Engineer: The target is a beta/gamma crystallin 'Greek key' domain-containing protein from jawed vertebrates. What is its binding site like?

Target sequence: MAKIIFYEDRNFQGRHYECSNDCADLSPYFSRCNSMRYRGGNYRMKIYERPDFGGQMMEFMDDCPSVYDRFRYRDIHSCHVMDGYWTFYEHPNYRGRQYFMRPGEYKRYSDWGGFNSTIGSFRRMRDF

Starting minibinder: SRRYWRRLRRIGKAIVPEYAKVVGISSIRDAVRALREAILGGLEVQFDQQVSLDDFIEVLEKLEAEQ

Here is the predicted structure of the unmutated complex.
Amino acid sequence: MAKIIFYEDRNFQGRHYECSNDCADLSPYFSRCNSMRYRGGNYRMKIYERPDFGGQMMEFMDDCPSVYDRFRYRDIHSCHVMDGYWTFYEHPNYRGRQYFMRPGEYKRYSDWGGFNSTIGSFRRMRDF
Amino acid sequence: SRRYWRRLRRIGKAIVPEYAKVVGISSIRDAVRALREAILGGLEVQFDQQVSLDDFIEVLEKLEAEQ
Repeated sequence: MAKIIFYEDRNFQGRHYECSNDCADLSPYFSRCNSMRYRGGNYRMKIYERPDFGGQMMEFMDDCPSVYDRFRYRDIHSCHVMDGYWTFYEHPNYRGRQYFMRPGEYKRYSDWGGFNSTIGSFRRMRDF
Repeated sequence: SRRYWRRLRRIGKAIVPEYAKVVGISSIRDAVRALREAILGGLEVQFDQQVSLDDFIEVLEKLEAEQ
């Protein structure tokens, strides 16, 4: 997802330029900018395949409606919440039991109060 | 609070390099100045967080002075 979007016109209108990690070859012909959007730079979290930050790792700065689709597992065994507050959900699409995740290190699922490692989705707590 | 201002600084440090690329400025100091001047001149900024644009302008002033 684009983190920063620049627009030629006011009110987020007109031609826009998405400054994301997936737009490596864009040449800016953008001589003017009259509006822009910023999507949360204070949300960073790493999730891990195994306890104690072991195995496969993936980093997130935005919501994840399906852990399986991105991480290829239906669970998370450890995580490092580096910035922001997050909510973990048992099921995809923000359903099921919730766990509130403060910044910090969670070496295993019991560290966030879980009875098992099953996490299907998670999202940022943007107003916290 | 200290957490709020730290968050604003992180936002500024994320936006300035990207703004520099879009407008073709090679110096980070010049890009910070140009962004601040653009905002004062009417550039609309939407944040997905509870932040004040006036506070963000102040953060940009501090970032420029650090260069």

Analyst: It offers a strand edge, N34 to Y38, which pairs with the binder's strand, and a hydrophobic patch around F6, which meets the binder's first helix. All structures and outcomes here are computed, with a predicted interface's score standing in for an experiment.

Engineer: What does E18A do in the binder's first helix?

Analyst: It comes out ahead in the prediction and joins the parent sequence. Glutamate lies against target I4, F6 and C19; alanine keeps the latter two. Removing charge from this hydrophobic patch probably helps.

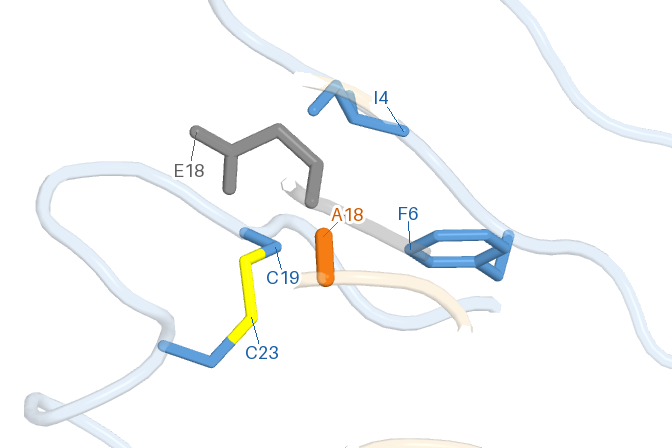
E18A, with the old side chain gray, the new orange, and target I4, F6 and C19 blue. The close-ups each come from a single predicted structure, whose polar contacts are dashed; the text follows the consensus of the predictions, so the two can differ.

Engineer: And L43M, in the loop before the strand?

Analyst: It is predicted to strengthen binding and is kept. Both residues touch target C33 through M36, but flexible methionine may fit better. Elsewhere, binder Y19 reaches target C33, and binder D48 reaches target G84 and Y85.

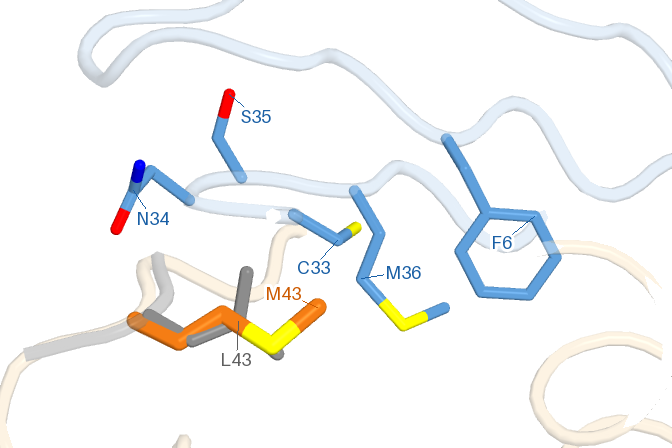
L43M beside target C33, N34, S35 and M36.

Engineer: How does Q46Y fare in the strand?

Analyst: It is inferior by the score. Tyrosine preserves backbone pairing but loses glutamine's hydrogen bond to target R37 and its contact with Y85. The ring seems a poor substitute for the amide.

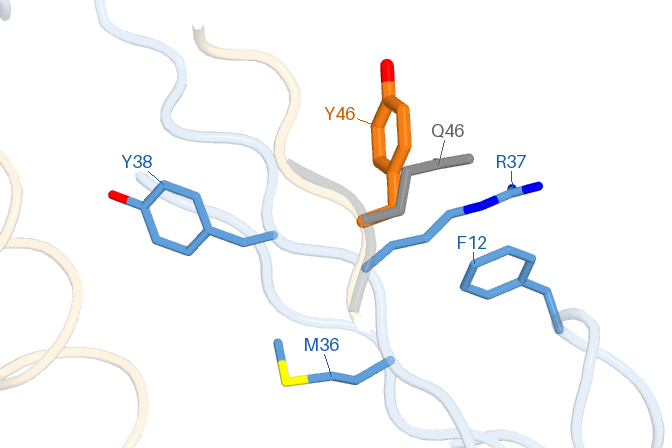
Q46Y beside target F12, R37 and Y38.

Engineer: What about A14Q/E44Q/S52D?

Analyst: The combination comes out ahead and becomes the parent sequence. In the helix, Q14 hydrogen-bonds to target Y38, which alanine only grazes. In the strand, Q44 adds packing against target R10 and N11 and a bond to N11's side chain. Loop position 52 makes no lasting contact either way. This trial cannot apportion the credit.

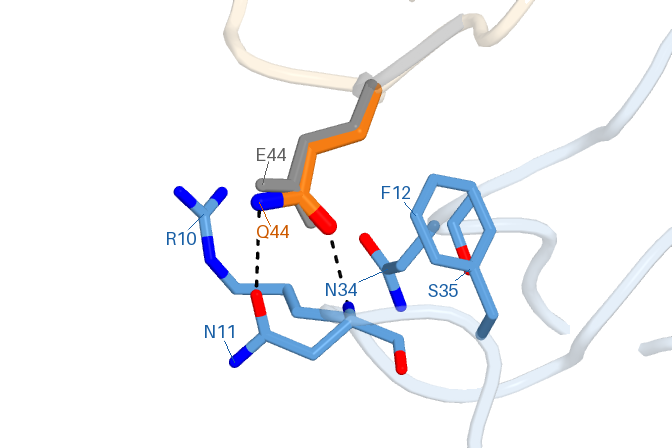
E44Q beside target R10, N11 and S35.

Engineer: What happens with Q14M?

Analyst: Predicted binding weakens. Methionine still touches target Y38 and reaches A2, but the hydrogen bond to Y38 goes, suggesting that it outweighs extra packing.

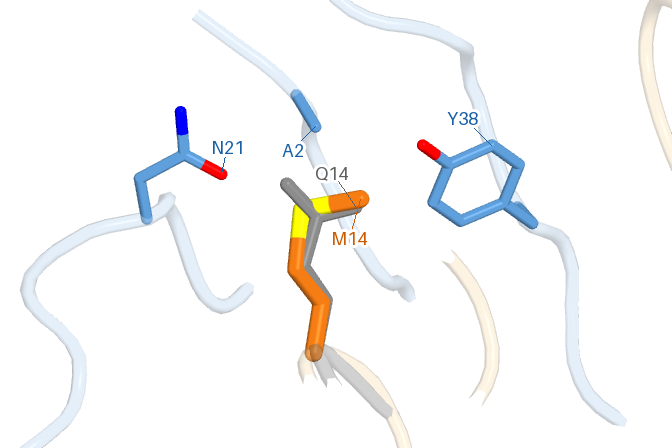
Q14M beside target A2 and Y38.

Engineer: And Q46D?

Analyst: It falls behind in the prediction. Aspartate forms salt bridges with target R37, R39 and R126, but loses Y85 and sits near the target's negative D62. Binder F47 and D48 also lose hydrogen bonds. These costs may exceed the gain from pairing charges.

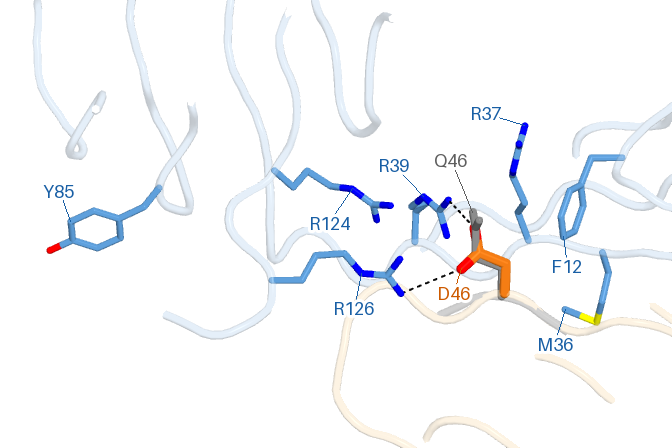
Q46D among target R37, R39, Y85 and R126.

Engineer: How does Q46L compare?

Analyst: It scores as inferior to the parent sequence. Leucine still rests on target F12 and R37, but loses Y85 and cannot hydrogen-bond to the arginines. Hydrophobic packing alone appears insufficient.

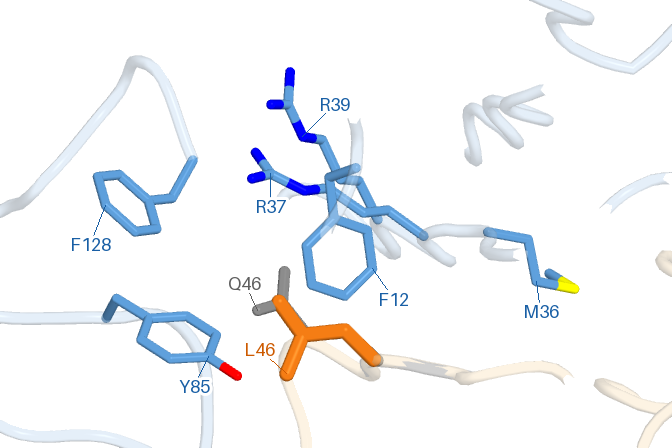
Q46L near target F12, R37, R39 and Y85.

Engineer: What of Q46E/Q50D/K62E?

Analyst: Together they are predicted to weaken binding. E46 forms salt bridges with target R37 and R39 but leaves Y85, while loop residue D50 lets go of target H80, P103 and G104. Position 62, in the third helix, stays off the interface. Either loss could contribute.

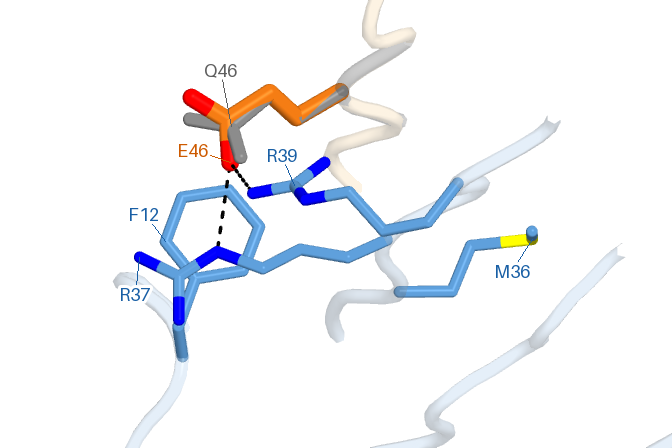
Q46E beside target F12, R37 and R39.

Engineer: And I11V/Q44N/Q46W?

Analyst: This set comes out behind. Helix residue V11 still touches target Y38, but the shorter N44 loses R10 packing and the bond to N11's side chain. W46 lies against target R37 and R39 without glutamine's hydrogen bonds. The lost polar contacts are a plausible cause.

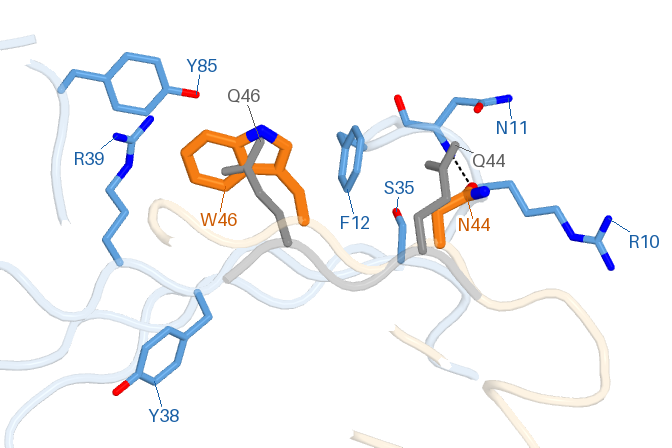
Q46W and Q44N with target R10, N11, F12 and R39.

Engineer: What does Q14E do?

Analyst: It scores about level, so the parent sequence keeps glutamine. Glutamate retains both the packing and the hydrogen bond with target Y38, suggesting that bonding matters more here than charge.

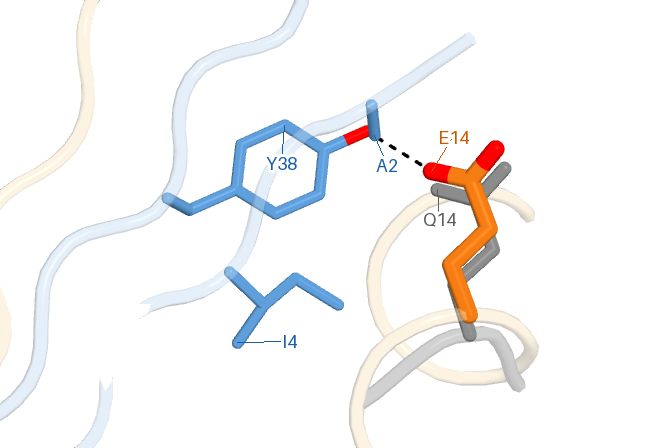
Q14E beside target A2, I4 and Y38.

Engineer: How about Q44E/Q46E/Q49P?

Analyst: It lands far behind in the prediction. E44 loses target R10 and the N11 side-chain bond; E46 makes a salt bridge with target R37 but loses R39 and Y85. Loop residue P49 settles against target G40, which glutamine only brushes, and neighboring D48 rearranges its contacts. Proline may distort the loop, but its effect is not isolated.

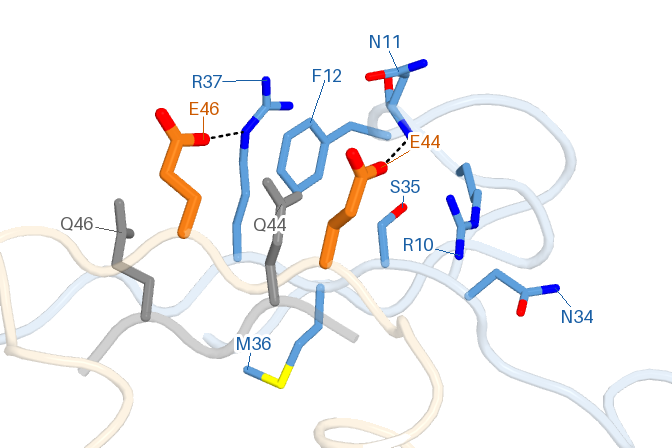
Q44E and Q46E with target R10, N11, F12 and R37.

Engineer: And Q49E alone?

Analyst: It is inferior by the score. Both side chains merely skim the target, so their own contacts explain little. The cost may be indirect: binder Q46 loses target R39 and Y85, and binder F47 loses Y85 too.

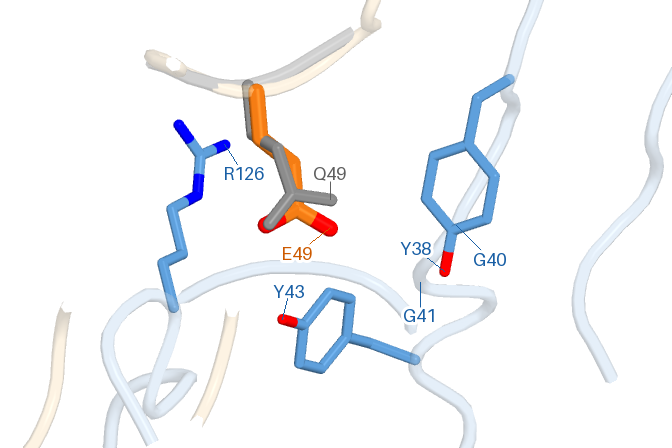
Q49E near target Y38, G40, G41 and R126.

Engineer: Back in the first helix, what about K21Y?

Analyst: Binding is expected to weaken. Lysine touches target C23, whereas tyrosine moves to A24 and S27. Binder Q46 and F47 again lose their links to target R39 and Y85, which the new packing may not offset.

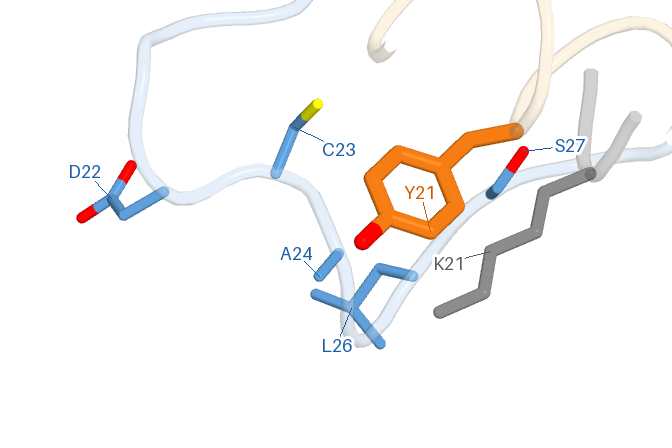
K21Y beside target C23, A24 and S27.

Engineer: How does I15W/A18Y/Q46W fare?

Analyst: By the score it is far inferior. In the helix, W15 adds target I4, and Y18 spreads onto target I4, N21 and C23. Yet W46 loses the arginine hydrogen bonds, binder Y19 leaves target F6, and binder V45 leaves target M36. The combined bulk may unseat the interface.

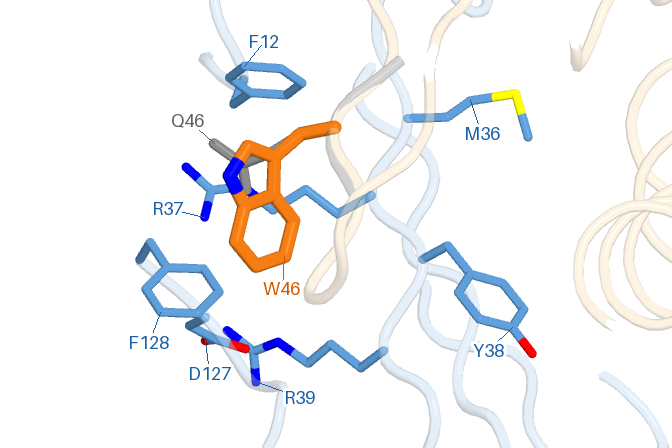
Q46W among target F12, R37, Y38 and R39.

Engineer: What does Q50D do by itself?

Analyst: It comes out behind. Glutamine hydrogen-bonds to target H80 and rests against P103 and G104. Aspartate holds none of them, perhaps because it is shorter and charged.

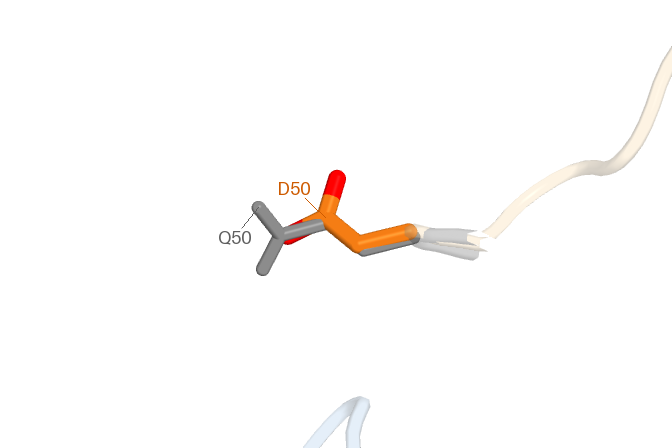
Q50D, with no target residue close enough to draw.

Engineer: And M43I/Q44E/Q46D?

Analyst: These mutations weaken predicted binding. Of methionine's four-residue stretch of target, branched I43 keeps only N34. E44 loses target R10 and the N11 side-chain bond, while D46 gains arginine salt bridges but loses target Y85. No single mutation can take all the blame.

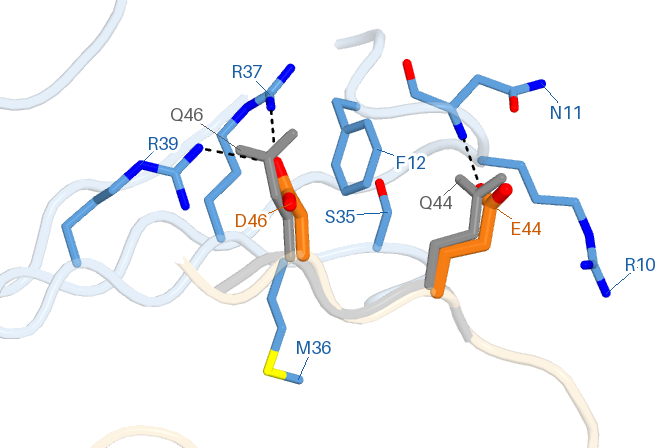
Q46D and Q44E with target R10, N11, R37 and R39.

Engineer: What about D48P, just after the strand?

Analyst: It is predicted to weaken binding greatly. Aspartate pairs its backbone with target Y38 and G84 and bonds to the backbone of G40 and G41. Proline touches target Y38, R39 and F128 but makes none of those bonds, probably because it lacks both a backbone NH and a polar side chain.

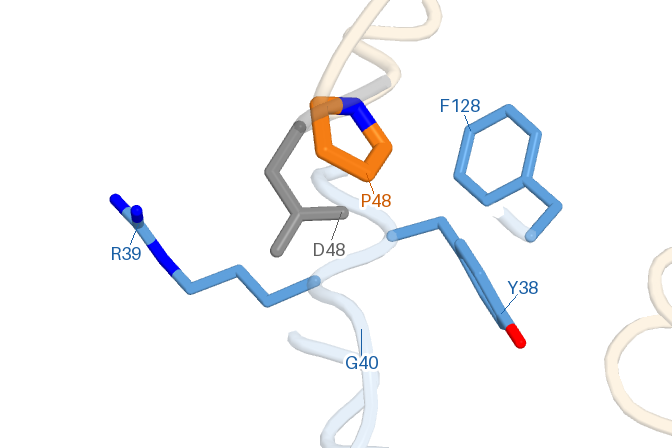
D48P beside target Y38, R39, G40 and F128.

Engineer: Which design is best overall?

Analyst: The one carrying A14Q/E18A/L43M/E44Q/S52D. It comes out far ahead of the start, with a confidently predicted interface.

Final sequence: SRRYWRRLRRIGKQIVPAYAKVVGISSIRDAVRALREAILGGMQVQFDQQVDLDDFIEVLEKLEAEQ

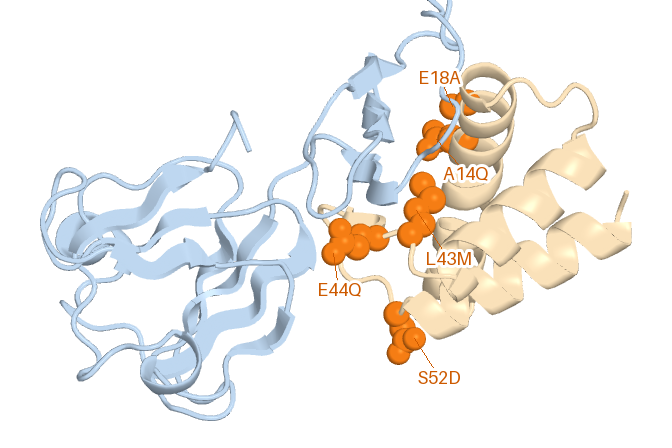
The final complex, with the target pale blue, the binder pale orange, and side chains differing from the start as orange spheres.

Engineer: What does this target want from a binder?

Analyst: The predictions favor backbone pairing from binder positions 44, 46 and 48 to target N34, M36 and Y38. Along that segment they prefer methionine at 43, glutamine at 46 for the target's arginines, aspartate at 48 for its glycine loop, and glutamine at 50 for its H80. Glutamine also appears to suit 44, though that position changes only in combinations.

On the helix, the favored design holds the hydrophobic patch and target Y38 with I11, I15, Y19 and V22. The predictions prefer alanine over glutamate at 18, lysine over tyrosine at 21, and a hydrogen-bonding glutamine or glutamate at 14. They disfavor proline at 48, acidic replacements at 49 or 50, several bulky aromatics added together, and acidic, aromatic or aliphatic replacements at 46, even where salt bridges form.